# A minibinder for an Asgard GRAM domain-containing protein

The target, a GRAM domain-containing protein from the Asgard group: MVKKVFQKRISEIRDKFKGKNIIISLNSANFFGQDSYKSRQIRGNGVLVLTQEELYFEMWHPKKVLKIPTTTILKVEITKSFLRKSVFRKLLKVMFQNENGEEEAAAWWVSSLDKWIEELEKVKQ

The starting minibinder, 71 residues long: MPLTKDQRRGLKYDIKFLRILLKEVDDPDHRRAAKKYIRILKSHLKNGASDEEVEETEEGVFQLAHAIFNQ

Predicted complex (target, then binder):
């Protein structure tokens, strides 16, 4: 019997950062999507980690990874609307230059939103 | 109020998530909350809900997950 499947997933993801200086993290960030998923958005919970080098997100299930080098972050903001949908809660929105050199955004619902903004502003170029 | 396609997808995902959570969590208060949200989500899917009701329910599910996994 598999107990604590999500806790195991969280541990596996966090182990990738063992020995690294984590600035801020959240085991349960709710991912609203990103621009590059044009045909279908996948919403779900995952681990969000900020280090000096990257903002890293990995969904518990399905396995979905988004790596945003801090040097590619263009803007960090609070929004109540994403992908032309209004939402009734504040989201963390990060605009970045993707691997193709195009501007892209991703958004999450996070606890301690003001802290996420503060720490992201410190590390972005 | 009829649900949008995206709302329906989100609520169905939440039910699947909460069912998995019930297999993993032993805390009776967390289990009670998860069962409550499953009932509310099923009611929204059957009867419809306003955007405000949907977001309130989604917030409750997120806060439950946050309480369980950010200890």
């Amino acid at each position: 019997m598999v107990k604590k499947v999500f806790q195991k997933r969280i541990s596996e993801i966090r182990d990738k950062f063992k020995g690294k200086n984590i600035i801020i993290s959240l085991n349960s960030a709710n991912f609203f999507g990103q621009d590059s998923y044009k045909s279908r958005q996948i919403r779900g919970n995952g681990v969000l980690v900020l280090t000096q080098e990257e903002l890293y997100f990995e969904m518990w299930h399905p396995k979905k990874v988004l790596k945003i080098p801090t040097t590619t972050i263009l803007k960090v903001e609070i929004t109540k609307s994403f992908l032309r949908k209004s939402v009734f809660r504040k989201l963390l929105k990060v605009m970045f230059q993707n691997e193709n050199g195009e501007e892209e955004a991703a958004a999450w619902w996070v606890s301690s939103l003001d802290k996420w903004i503060e720490e992201l502003e410190k590390v972005k170029q | 109020m009829p649900l949008t396609k995206d709302q329906r997808r989100g609520l169905k995902y939440d039910i699947k998530f909460l069912r998995i959570l019930l297999k993993e969590v032993d805390d009776p208060d967390h289990r009670r909350a998860a069962k409550k949200y499953i009932r509310i989500l099923k009611s929204h899917l059957k009867n419809g809900a306003s955007d405000e009701e949907v977001e309130e329910t989604e917030e409750g599910v997120f806060q439950l997950a946050h309480a369980i996994f950010n200890q």

The binder meets the target mainly through two helices. Helix 1 reaches from the target's R40 and G44 to its K4, V5 and F6. Helix 3 runs past the target's R89 and W109 toward a hydrophobic patch around F6 and W60.

All structures and binding effects here are model predictions, and experiments might show something different. Each variant is made from and compared with the parent sequence, the best design so far, and its mutations are kept only if it becomes the new parent.

## Along helices 1 and 3

What does G10→W do in helix 1?

By the model, this variant is more likely to bind, and it becomes the parent sequence. Glycine has no lasting contact, whereas tryptophan lies against the target's R43 and hydrogen-bonds to the backbone of its Q41, as the binder's R9 now also does. A broad ring probably suits the flat end of arginine.

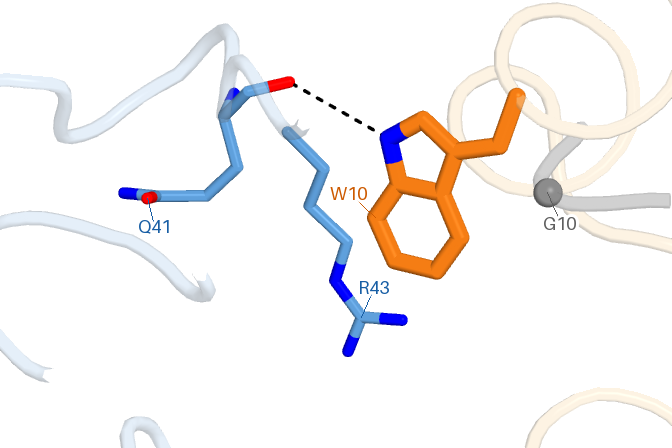
G10→W, with the old side chain in gray, the new one in orange and target residues Q41 and R43 in blue. Here and below, any dashes link polar atoms that lie close in one sampled model; the description keeps to bonds found in a majority of the models.

What about E59→D and A65→L in helix 3, with N70→Y just beyond it?

The model finds the combination less likely to bind. The shorter D59 keeps a salt bridge to the target's R89 but loses its W109, and L65 only grazes the surface. Y70 hydrogen-bonds to target S28, replacing bonds to the backbone of N27 and S28. No one mutation can be blamed.

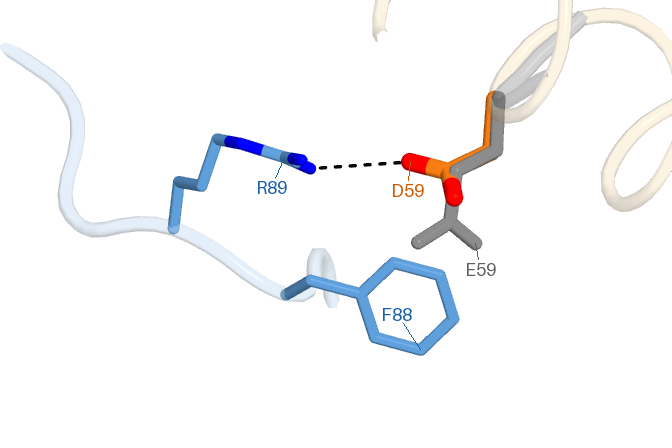
E59→D near target F88 and R89, with the old binder laid onto the new pose.

How does F69→M, late in helix 3, fare?

It is less likely to bind, by the model. Methionine still touches the target's F6 and W60, but contact with its I10 and a backbone hydrogen bond to its N27 disappear. A flexible chain seems to fill this patch less well than a ring.

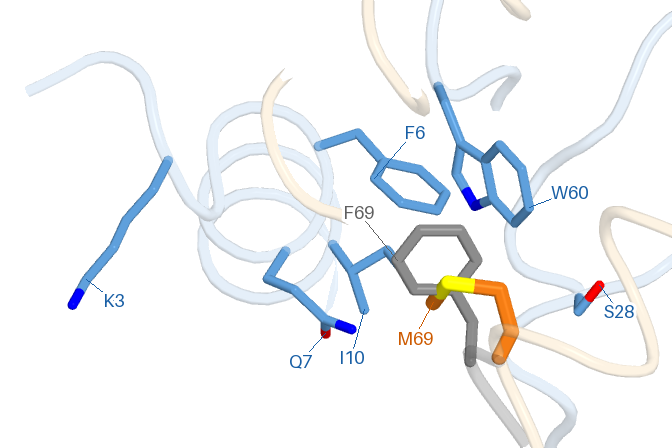
F69→M among target F6, Q7, I10 and W60.

What follows from E24→Y in helix 1?

Binding becomes far less likely, by the model, which cannot place the binder reliably. The parent's glutamate rests against target K4 and V5 and hydrogen-bonds to the V5 backbone. A bulky, neutral ring probably cannot reproduce that fit.

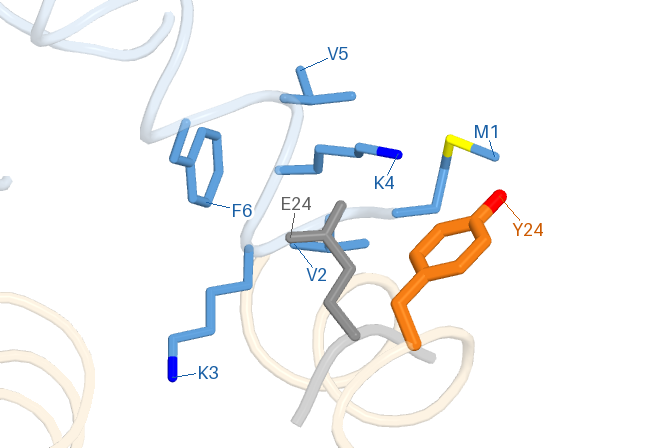
E24→Y beside target K4, V5 and F6.

And R9→V and E24→K in helix 1, with F62→I in helix 3?

This variant is predicted to be far less likely to bind, and has no dependable pose. In the parent, R9 and E24 bond to the target's backbone, while F62 covers its A29, N30 and W109. Putting lysine beside the target's K4 may hurt, but the three effects cannot be separated.

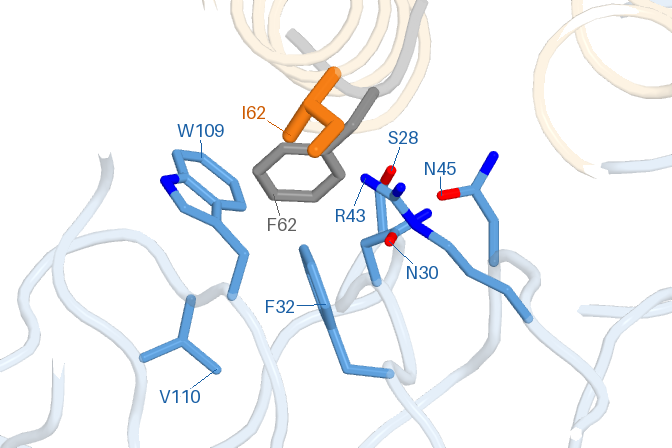
F62→I near target N30, F32 and W109.

## The rim and the hydrophobic patch

Does E52→L in helix 3 make a difference?

By the model, it is about as likely to bind as the parent sequence, which stays. Both side chains touch the target's F88, so a more hydrophobic residue here brings no evident benefit.

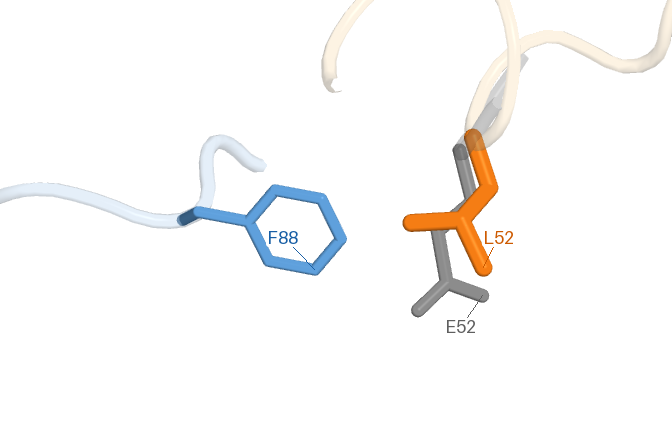
E52→L next to target F88.

What happens with D26→W, in the loop after helix 1?

The model rates it less likely to bind. Tryptophan reaches the target's V2, where aspartate has no stable partner, while the binder's E55 replaces its E56 against target F88. These contacts do not clearly explain the decline.

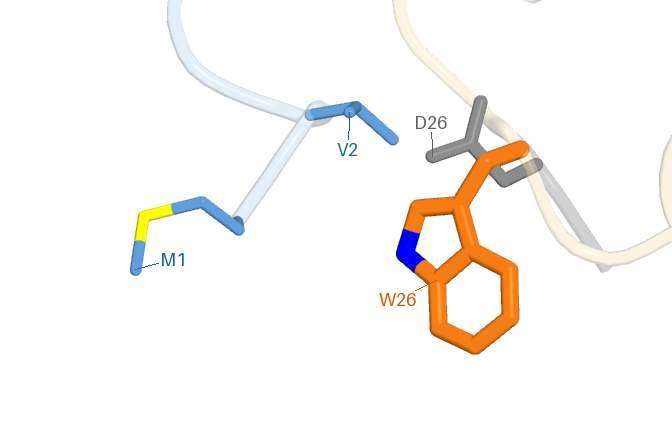
D26→W near target M1 and V2.

How does the model treat F69→G?

It makes the design far less likely to bind, with no trustworthy placement. Glycine removes the ring that sits against target F6, I10 and W60, and may also loosen the helix. Together with the methionine variant, this suggests that the binder's F69 is an anchor.

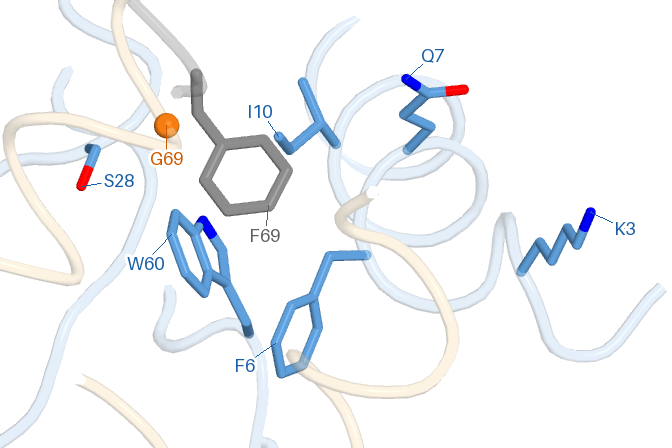
F69→G facing target F6, I10 and W60.

What is the effect of E56→T in helix 3?

The variant is less likely to bind, by the model. Glutamate leans on the target's F88, which threonine hardly reaches, and the binder's H66 loses its hydrogen bond to target S111. Threonine's shorter reach and weaker preference for helices could both contribute.

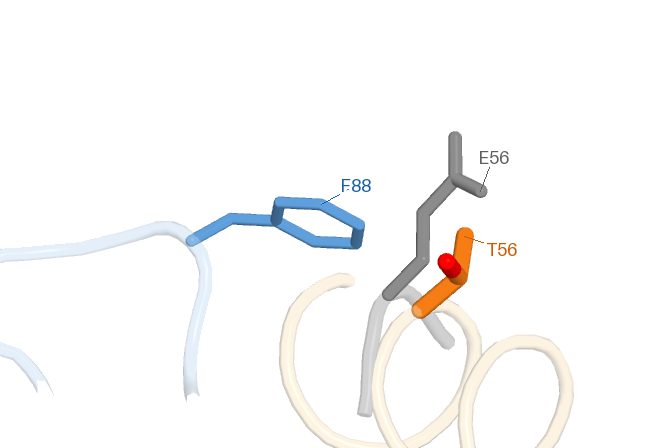
E56→T beside target F88.

What does A65→E do further along that helix?

Predicted binding is less likely, and the pose is uncertain. The parent's alanine just brushes target S28, N45 and W60. Glutamate probably brings a charge into a partly enclosed space with nothing to balance it.

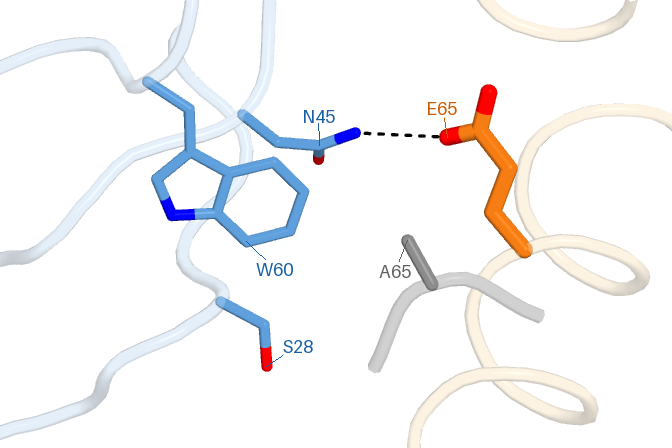
A65→E near target S28, N45 and W60.

## Around the target's R43 and H61

How do W10→Y and E24→Y in helix 1 combine with E58→F in helix 3?

Together they leave the design far less likely to bind, by the model, and no reliable complex emerges. The binder's W10 and E24 both bond to the target's backbone in the parent. Since E24→Y alone causes a large drop, this says little about the other two mutations.

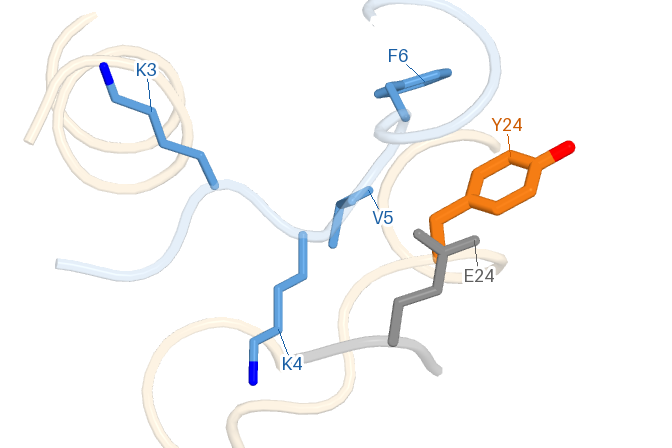
E24→Y alongside target K3, K4, V5 and F6.

What about E58→M on its own?

The model judges it more likely to bind, and it joins the parent sequence. Glutamate only skims the target's R43 and W109, whereas methionine settles against R43. A flexible, nonpolar chain may suit the hydrocarbon stretch of that arginine, whose charge is paired with the binder's E55.

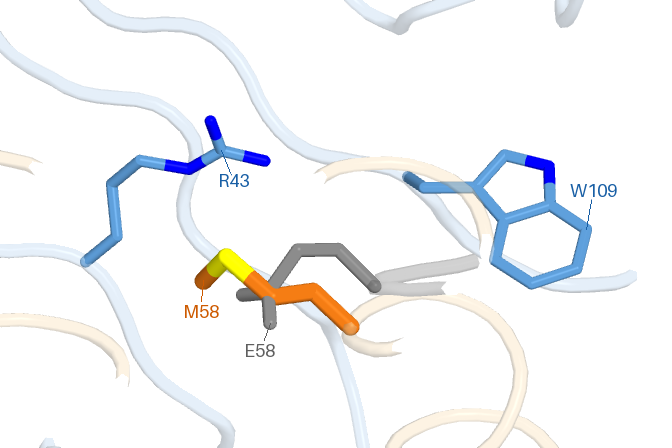
E58→M with target R43 and W109.

What comes of Y13→L in helix 1, with E55→Q and I68→E in helix 3?

The variant is far less likely to bind, by the model, and its position is unresolved. In the parent, Y13 lies against target H61 and P62, E55 forms a salt bridge with target R43, and I68 has no regular contact. Losing the ring or the charge could matter, but neither change is isolated.

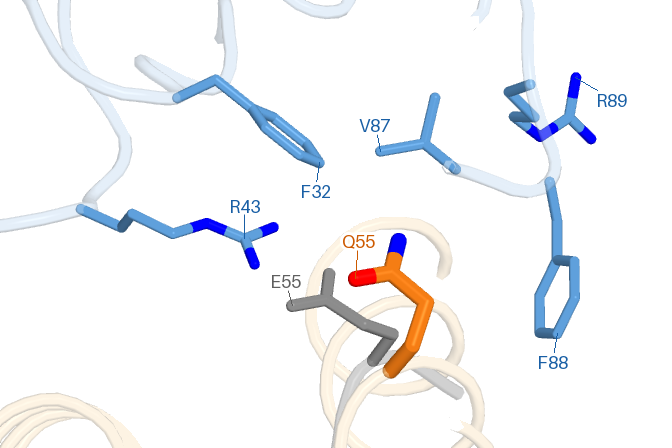
E55→Q among target F32, R43, F88 and R89.

And L21→F in helix 1, V25→I in the next loop and E55→M?

By the model, binding is far less likely. F21 keeps leucine's contact with target F6, and I25 makes no steady contact. M55 touches target F32, V87, F88 and W109 but gives up the R43 salt bridge, and both hydrogen bonds to target Q41 vanish. The added hydrophobic contact apparently fails to compensate, though each mutation's share is unknown.

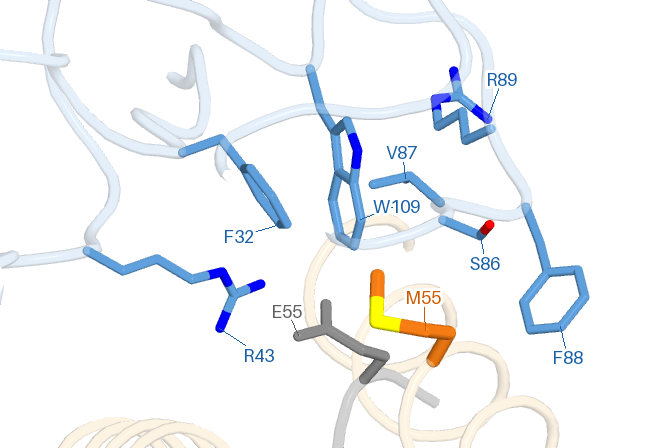
E55→M near target F32, R43, V87, F88 and W109.

How does K16→P in helix 1 turn out?

It is predicted to be less likely to bind. Both residues touch the target's H61, so the contacts offer no explanation. Proline lacks the backbone hydrogen that a helix uses for bonding, and may distort this one.

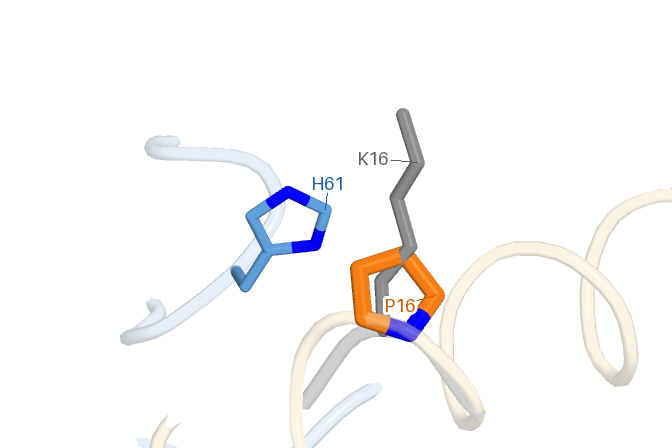
K16→P next to target H61.

What happens when E55→R reverses a charge in helix 3?

The model finds the variant far less likely to bind. The salt bridge with target R43 gives way to contact with target F88, the binder shifts, and helix 1 loses its bonds to target Q41. Repulsion between the arginines is plausible, and all three variants lacking E55 point to a need for its negative charge.

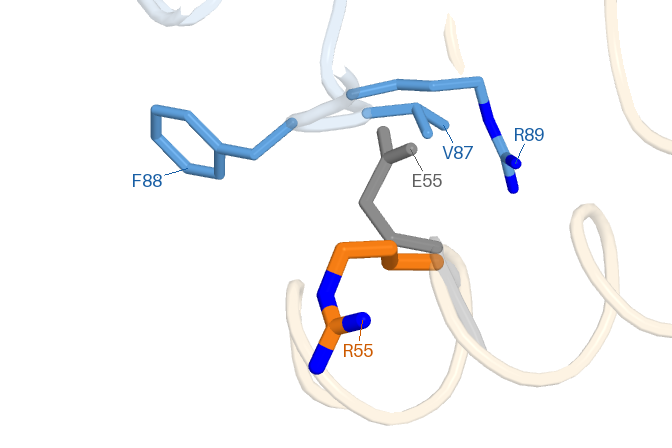
E55→R near target V87, F88 and R89, with the old binder laid onto the new pose.

## The target's aromatic residues

What does A65→F do in helix 3?

This variant is more likely to bind, by the model, and becomes the parent sequence. Alanine only grazes target S28 and N45, while phenylalanine reaches the rings of target F6 and W60. It probably fills spare room in the patch that the binder's F69 also occupies.

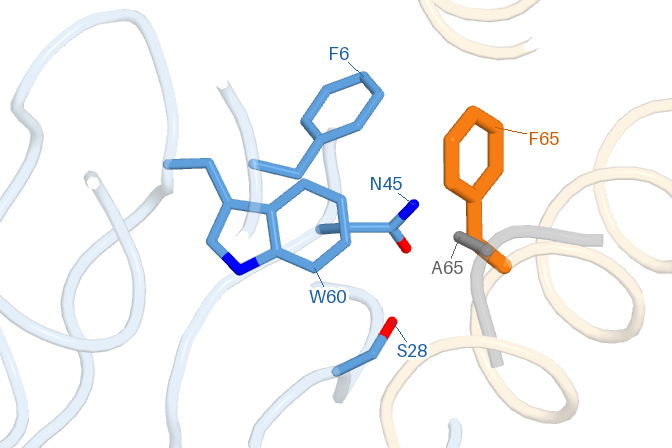
A65→F among target F6, S28, N45 and W60.

And F65→W at the same position?

By the model, it is less likely to bind. Tryptophan keeps target F6 and W60 and adds N45, while the binder's W10 loses packing against target Q41. The larger ring may fit less comfortably, although the contacts do not settle this.

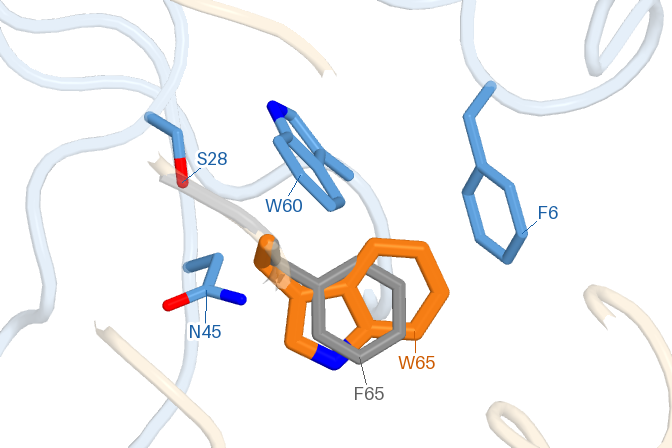
F65→W with target F6, S28, N45 and W60.

What results from F17→M in helix 1, with E52→K and F62→Q in helix 3?

The model rates the variant more likely to bind, and all three mutations are kept. M17 retains contact with target F6 and H61, and K52 rests on target F88, which E52 hardly reaches in the parent. Q62 stays against target N30 and W109 and adds a hydrogen bond to R89. That bond may help, but the gain belongs to the set, and comes even though the binder's M58 leaves target R43.

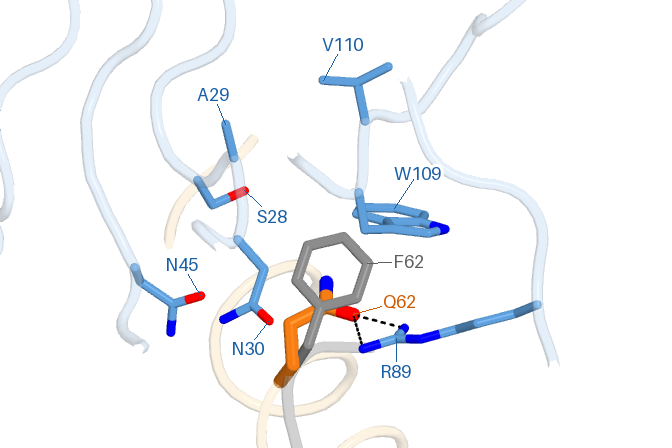
F62→Q near target N30, R89 and W109.

## What this target wants from a binder

The best design carries G10→W, F17→M, E52→K, E58→M, F62→Q and A65→F. By the model, it is far more likely to bind than the starting design, and its interface is predicted with confidence.

Its sequence: MPLTKDQRRWLKYDIKMLRILLKEVDDPDHRRAAKKYIRILKSHLKNGASDKEVEETMEGVQQLFHAIFNQ

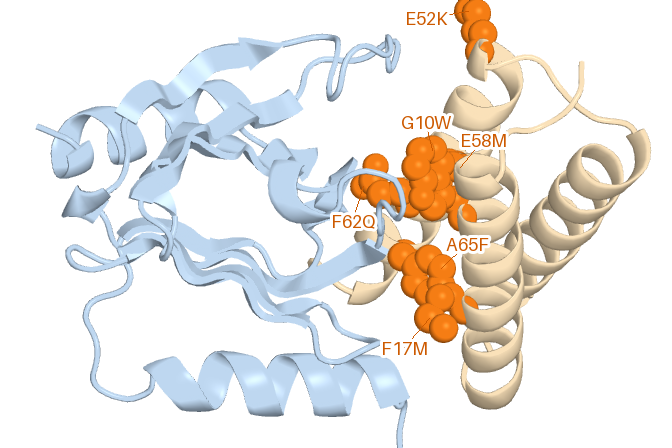
The whole final complex, with the target in pale blue, the binder in pale orange and side chains that differ from the start as orange spheres.

The predictions favor phenylalanine at binder positions 65 and 69, against the target's F6 and W60. Around the target's R43, they favor tryptophan at binder position 10 and glutamate at 55, with methionine preferred to glutamate at 58. Glutamate at binder position 24 holds the backbone of target V5. Methionine at 17, lysine at 52 and glutamine at 62 are supported only as a group.

On the binder, the predictions argue against a positive charge at 55, tyrosine at 24, losing the ring at 69, and glutamate or tryptophan at 65. They also disfavor proline at 16, tryptophan at 26 and threonine at 56. Added bulk seems most useful where it fills open space while preserving the salt bridge to target R43 and the hydrogen bonds to the target's backbone.